A phenylalanine sits partway along a helix of the target, UniProt Q8WWC4, among aromatic, aliphatic and positively charged side chains. The design set against this protein was a helical minibinder of 101 residues.

Target sequence: STEEKPQQHQKTKMIVLGFSNPINWVRTRIKAFLIWAYFDKEFSITEFSEGAKQAFAHVSKLLSQCKFDLLEELVAKEVLHALKEKVTSLPDNHKNALAANIDEIVFTSTGDISIYYDEKGRKFVNILMCFWYLTSANIPSETLRGASVFQVKLGNQNVETKQLLSASYEFQREFTQGVKPDWTIARIEHSKLLE

Starting binder sequence: TEEWAWKAFEYYKQGELDKALEIMKELVKKYPDHVEALALMGMLYLEKGDPRKAIEVLETAISMAPEHVWIYKLLGETLQELGKHEEAEKYRQKAERLRNE

This is the structural model for those sequences.
Amino acid sequence: STEEKPQQHQKTKMIVLGFSNPINWVRTRIKAFLIWAYFDKEFSITEFSEGAKQAFAHVSKLLSQCKFDLLEELVAKEVLHALKEKVTSLPDNHKNALAANIDEIVFTSTGDISIYYDEKGRKFVNILMCFWYLTSANIPSETLRGASVFQVKLGNQNVETKQLLSASYEFQREFTQGVKPDWTIARIEHSKLLE
Amino acid sequence: TEEWAWKAFEYYKQGELDKALEIMKELVKKYPDHVEALALMGMLYLEKGDPRKAIEVLETAISMAPEHVWIYKLLGETLQELGKHEEAEKYRQKAERLRNE
Repeated sequence: STEEKPQQHQKTKMIVLGFSNPINWVRTRIKAFLIWAYFDKEFSITEFSEGAKQAFAHVSKLLSQCKFDLLEELVAKEVLHALKEKVTSLPDNHKNALAANIDEIVFTSTGDISIYYDEKGRKFVNILMCFWYLTSANIPSETLRGASVFQVKLGNQNVETKQLLSASYEFQREFTQGVKPDWTIARIEHSKLLE
Repeated sequence: TEEWAWKAFEYYKQGELDKALEIMKELVKKYPDHVEALALMGMLYLEKGDPRKAIEVLETAISMAPEHVWIYKLLGETLQELGKHEEAEKYRQKAERLRNE
């Protein structure tokens, strides 16, 4: 029988409407609700996401400039130590490609959210954020296999060729009572550039 | 209370949208100012094939928190897919204005 086809078409329409991963979207909202309900009534995933976008633009720029001293308060010590040599050894055009201008971040998505207690009973939340951004950095196409190239209108009739890159930043915060509410970046990945 | 939210996710994963919706309605009754829960209900109505109720719930969410960019984006996309391009453009423009603030 074909009675089930209309319901499957509606689920297909849902995916076409922009929910490319609806299970993840639902999971994210449930976990954001749990953080709000049990950890911090001032938590908002929408406000976090906007702050994370600003942090990504700021940190990625400092990384591209090799300003590691300024990153020590924002990025976990072990992560920064591991990144220092990798970033410094990149060619200048690859370093420039690390930097994301806030206005050129075209897509932001929330990945995995981890809510857990450690052995001492401290409460933690880790939120993985994925960013897609455009860059004018001149990187050979063979280095960025699979990267998309776009022509972008620059506010008038001018057109510029840009490459689309992605990065993943994992943010961690301790929600234990009495602890200052600071987010620290616990993992940094720039696809194709810092793997 | 924690187990209620997790149970809604498990029902959603299993495709039991009516059961997930029932739980979300109870959570919204208990926490009526939680905009993300309303947004989730809108998503569930869309997947169930009731875009009119989805739009109604999402517009309720925005009236409570008019700065939520994702909900305007969802409304715009839903209305555009339904062929209501002028209404969709209104919400899409609102989402763009909020991104610049």

All structures and binding effects here were computed, and only experiments could confirm them.

Trial 1 changed binder tyrosine 11 to lysine in helix 1. The starting design had no reliable placement on the target, so Tyr11 had no assignable partners. Our calculations indicated that the replacement was neutral toward complex formation. The binder remained unplaced, and the starting sequence was kept.

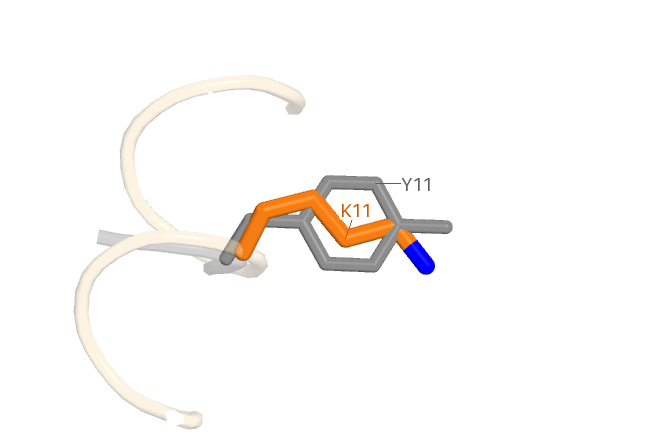
Tyrosine 11 to lysine, with the old side chain gray and the new one orange; target residues, blue in other close-ups, are too distant to appear. Only one of the repeated predictions is pictured each time, with dashes for its possible hydrogen bonds; the text counts only contacts that most of the models share.

Trial 2 changed alanine 8 to glycine in helix 1 and tryptophan 70 to phenylalanine in helix 5, again with no known contacts beforehand. Put simply, the binder was predicted to stick just as poorly as before. No credible complex emerged, and both replacements were dropped.

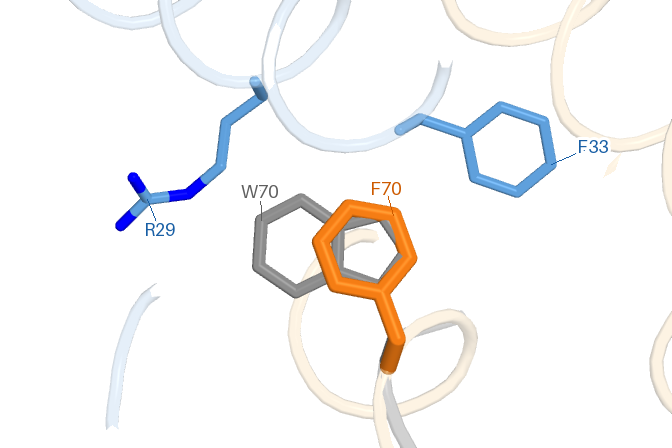
Tryptophan 70 to phenylalanine, with target Arg29 and Phe33.

Trial 3 changed alanine 39 to valine in helix 3, where the alanine had no defined partner. In this variant, predicted recognition of the target was equally poor. The slightly larger side chain did not settle the binder and was not kept.

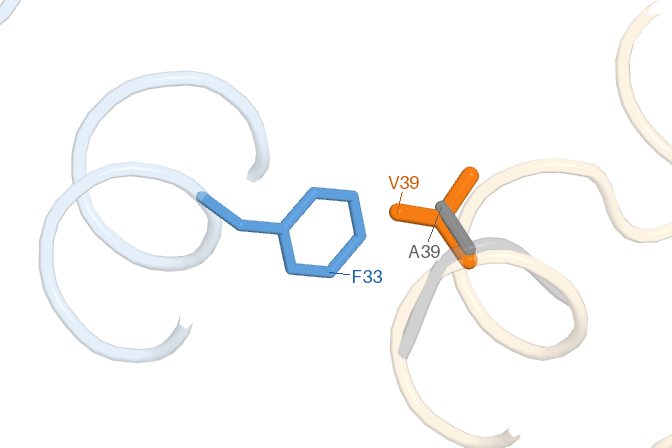
Alanine 39 to valine, with target Phe33.

Trial 4 changed methionine 43 to leucine in helix 3, along with tryptophan 70 to phenylalanine and leucine 74 to glutamine in helix 5. None of the old residues had dependable contacts. Given these replacements, the model expected binding to be unaltered. The orientation stayed uncertain, and the starting sequence remained the best design so far.

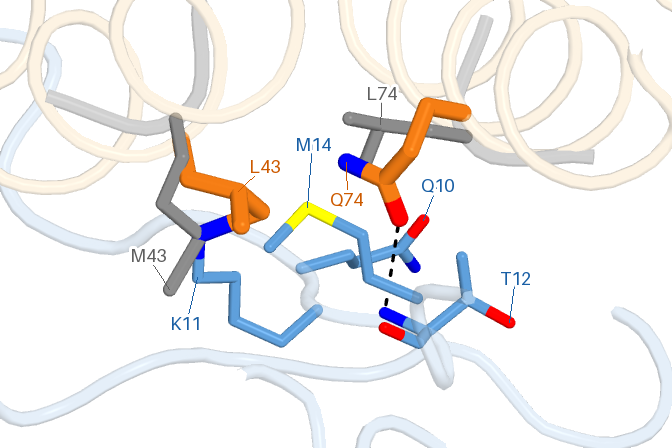
Methionine 43 to leucine and leucine 74 to glutamine, with target Gln10, Lys11, Thr12 and Met14.

Trial 5 changed alanine 5 to valine in helix 1, tryptophan 70 to isoleucine and leucine 74 to methionine, all in the still unplaced starting binder. Together, these replacements strengthened predicted binding. The binder now took a defined position, with Val5 against target Tyr38, Ile70 grazing target Phe33 and Met74 just reaching target Trp25. Nonpolar contacts near both ends of the target helix may have fixed the orientation, though no single replacement could be credited. All three were carried forward.

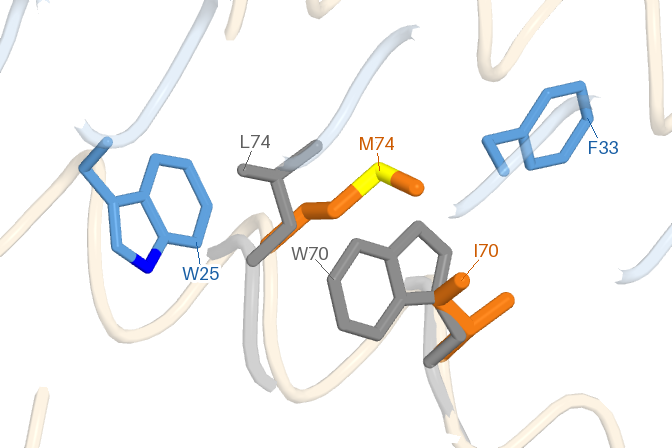
Tryptophan 70 to isoleucine and leucine 74 to methionine, with target Trp25 and Phe33.

Trial 6 changed valine 5 to serine and methionine 74 to glutamine, replacing the residues that met target Tyr38 and brushed target Trp25, respectively. Under this pair, computed binding was worse than for the best design so far. The binder lost its defined placement, plausibly because polar side chains gain little from lying against aromatic rings. Neither was kept.

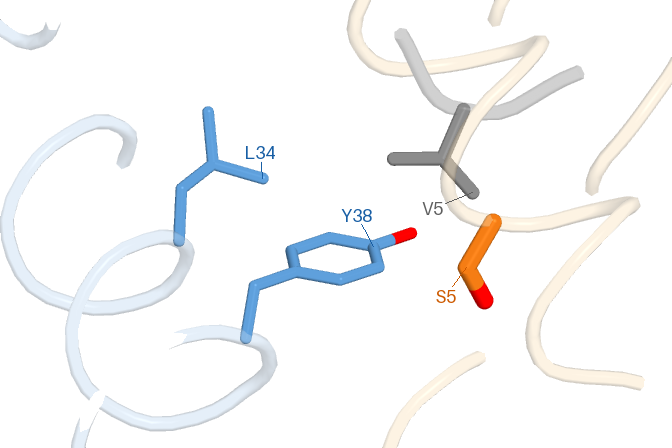
Valine 5 to serine, with target Leu34 and Tyr38.

Trial 7 changed only valine 5 to serine, at the contact with target Tyr38. Our calculations indicated that this disfavored complex formation. The placement again became unreliable, even with binder Met74 present. Valine's branched hydrocarbon probably covered the tyrosine ring in a way that small, polar serine could not, and Val5 stayed.

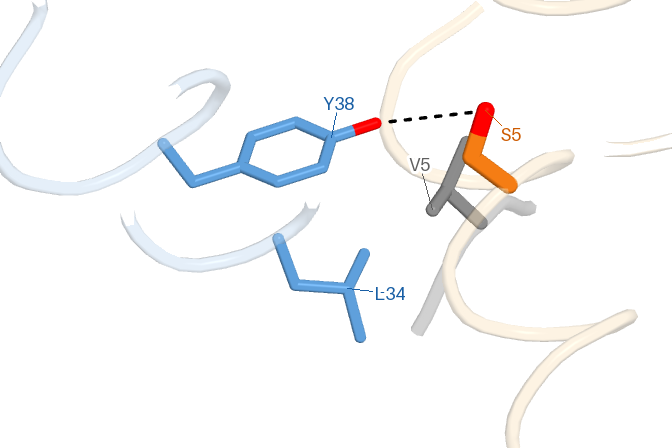
Valine 5 to serine on its own, with target Leu34 and Tyr38.

Trial 8 changed methionine 43 to leucine, isoleucine 70 to phenylalanine and, also in helix 5, threonine 78 to methionine. Met43 had rested on target Arg29, Ile30 and Phe33, Ile70 had only skimmed that phenylalanine, and Thr78 had lacked a consistent partner. Put simply, this binder was predicted to stick far more tightly.

Leu43 lay against target Arg27 and Ile30, Phe70 against target Phe33, and Met78 against target Val26. Elsewhere, binder Tyr12, Val35 and Glu36 picked up target Lys31, Phe33 and Ala37, respectively, while binder Trp6 left target Leu34. Ring-to-ring packing and methionine's longer nonpolar reach were plausible contributors, but their effects were not separated. Leu43 and Phe70 had not rescued trial 4, which suggested that the surrounding sequence mattered. This became the best design so far.

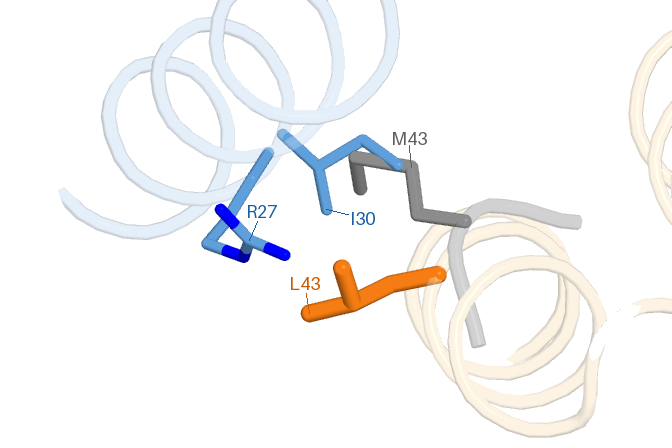
Methionine 43 to leucine, with target Arg27 and Ile30.

Trial 9 changed valine 5 to serine, tyrosine 11 to lysine and alanine 39 to valine. Val5 had touched target Tyr38 and Ala39 target Phe33, while Tyr11 had made no lasting contact. In this variant, predicted recognition was far poorer, and it was discarded.

Ser5 still met target Tyr38 and even hydrogen-bonded to it, Val39 stayed on target Phe33, and Lys11 found no partner. The binder shifted, however. Its Trp6 traded target Tyr38, Phe39 and Ile115 for Tyr117, while its Tyr12 and Leu43 gained target Ile30 and Arg29. Trial 7 made serine the leading suspect, and the hydrogen bond apparently did not repay the lost packing.

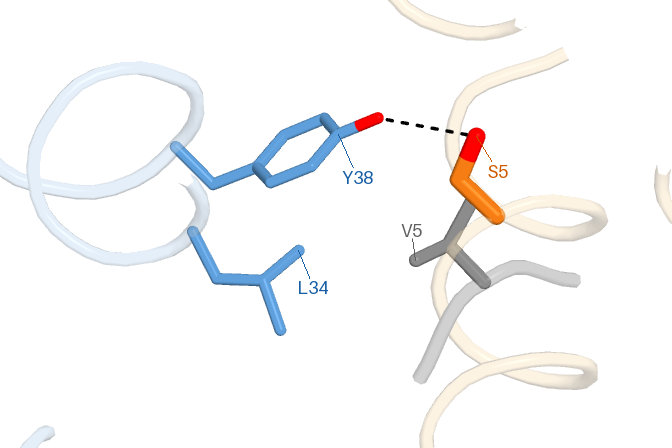
Valine 5 to serine, shown beside target Leu34 and Tyr38.

Trial 10 changed alanine 39 to valine and methionine 74 to glutamine. Ala39 had sat on target Phe33, and Met74 had by now nestled among target Trp25, Val26, Arg29 and Ile30. Given this pair, the model expected roughly unaltered binding.

Val39 kept its partner, but Gln74 only grazed target Arg29. As the binder moved, its Glu36 formed a salt bridge with target Lys41, its Trp6 exchanged target Phe39 for Leu34, its Tyr12 exchanged target Lys31 for Ile30, and its Phe9 lost target Ile115. Gains and losses may have cancelled. Neither replacement was adopted.

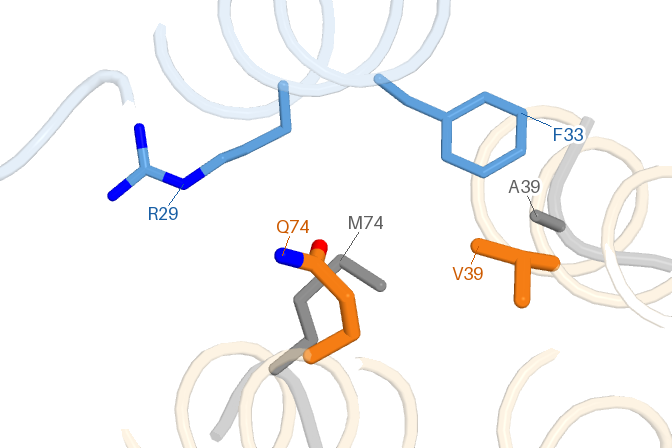
Methionine 74 to glutamine and alanine 39 to valine, with target Arg29 and Phe33.

Trial 11 changed valine 5 to serine, methionine 24 to phenylalanine in helix 2, and methionine 74 to glutamine. Val5 had covered target Tyr38 and Met74 the patch around target Trp25, whereas Met24 had no regular target contact. These replacements greatly weakened predicted binding and were dropped. No trustworthy placement remained, perhaps because both ends of the interface had turned polar at once. An effect of Phe24 on the binder's own fold could not be excluded.

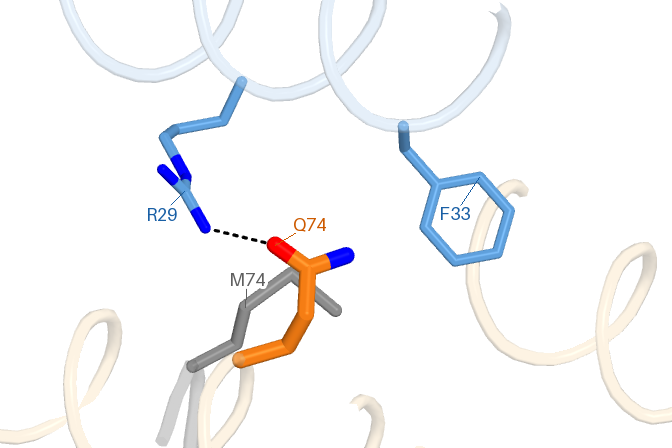
Methionine 74 to glutamine, with target Arg29 and Phe33.

Trial 12 changed only methionine 74 to glutamine, at the contact with target Trp25, Val26, Arg29 and Ile30. Under this replacement, computed binding was worse, so Met74 stayed. Gln74 held on to none of those partners. In the shifted complex, binder Trp6 and Phe9 both lost target Ile115 and Trp6 lost target Phe39, although helix 1 gained contacts with target Leu34 and Ile30. Glutamine is about as long as methionine, so its water-loving amide was the likely problem. The comparison with trial 10 suggested that Val39 had offset this cost there.

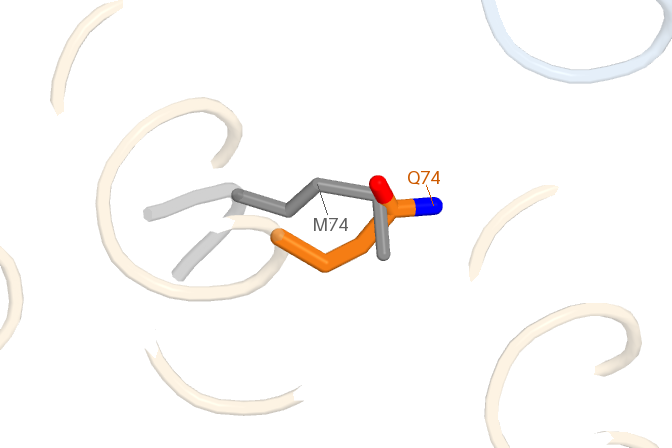
Methionine 74 to glutamine, with no target residue near enough to be drawn.

Trial 13 changed lysine 13 to isoleucine in helix 1 and histidine 68 to tyrosine in a loop. Lys13 had hydrogen-bonded to the backbone of target Ile115, and His68 had leaned on target Phe33 and Trp36. Our calculations indicated that the pair was about neutral toward complex formation.

Ile13 packed against target Ile115 and Tyr116, while Tyr68 retained only target Phe33. Binder Trp6 moved from target Ile115 to Tyr117 and Lys123, and binder Leu40 gained target Leu34. The new packing seemingly just balanced what was given up, and the pair was not kept.

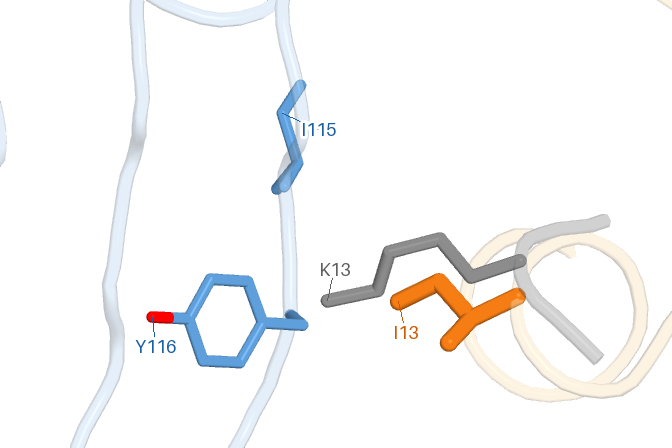
Lysine 13 to isoleucine, with target Ile115 and Tyr116.

Trial 14 changed tyrosine 11 to lysine and methionine 74 to leucine. Tyr11 had no persistent partner, while Met74 had touched target Trp25, Val26, Arg29 and Ile30. Put simply, the binder was predicted to stick more tightly. Leu74 met the same residues and Lys11 made no stable contact, so the contacts alone did not explain the gain. Leucine may have filled the patch with less loss of flexibility, or lysine may have helped indirectly. Both were kept.

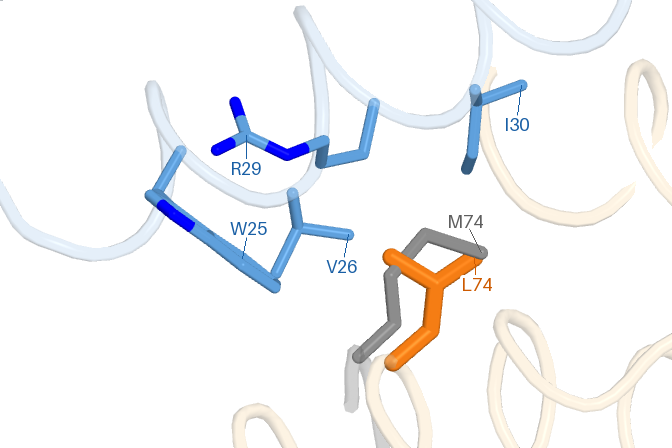
Methionine 74 to leucine, with target Trp25, Val26, Arg29 and Ile30.

The trial 14 design was the best overall, differing from the start by Val5, Lys11, Leu43, Phe70, Leu74 and Met78. Its predicted binding was far better than that of the starting design, although the modelled interface was only moderately certain.

Final binder sequence: TEEWVWKAFEKYKQGELDKALEIMKELVKKYPDHVEALALMGLLYLEKGDPRKAIEVLETAISMAPEHVFIYKLLGEMLQELGKHEEAEKYRQKAERLRNE

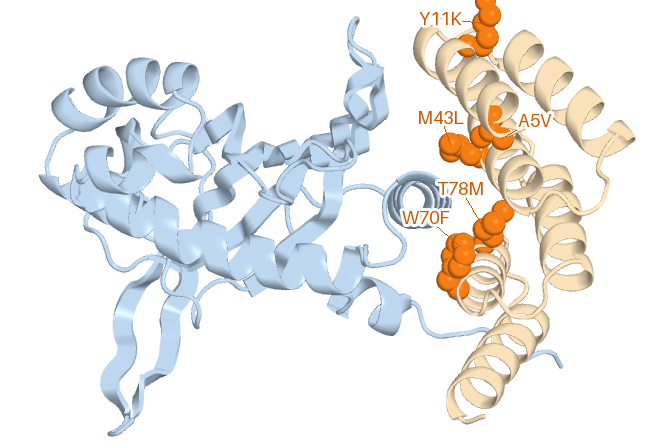
The whole final complex, with the target pale blue, the binder pale orange and the side chains that differ from the start as orange spheres.

Overall, the predictions favored nonpolar coverage along the target helix. At one end, binder Val5 and Trp6 met target Tyr38, with Trp6 and Phe9 also reaching Ile115 on a target strand. In the middle, binder Phe70 joined Val35, Glu36, Ala39 and His68 around target Phe33. Toward the other end, binder Leu43, Leu74 and Met78 together covered target Trp25, Val26, Ile30 and the neighboring arginines. Most of these preferences came from grouped replacements or unchanged residues, so their individual weights remained uncertain.

Polar links completed the modelled interface: a salt bridge from binder Glu47 to target Arg27, and hydrogen bonds from binder Tyr12 to target Lys31 and from binder Lys13 to the backbone of target Ile115. The clearest things to avoid were serine at binder position 5 and glutamine at position 74, the latter tolerated only alongside Val39. At those positions the predictions favored hydrophobic side chains, with valine at 5 and leucine or methionine at 74.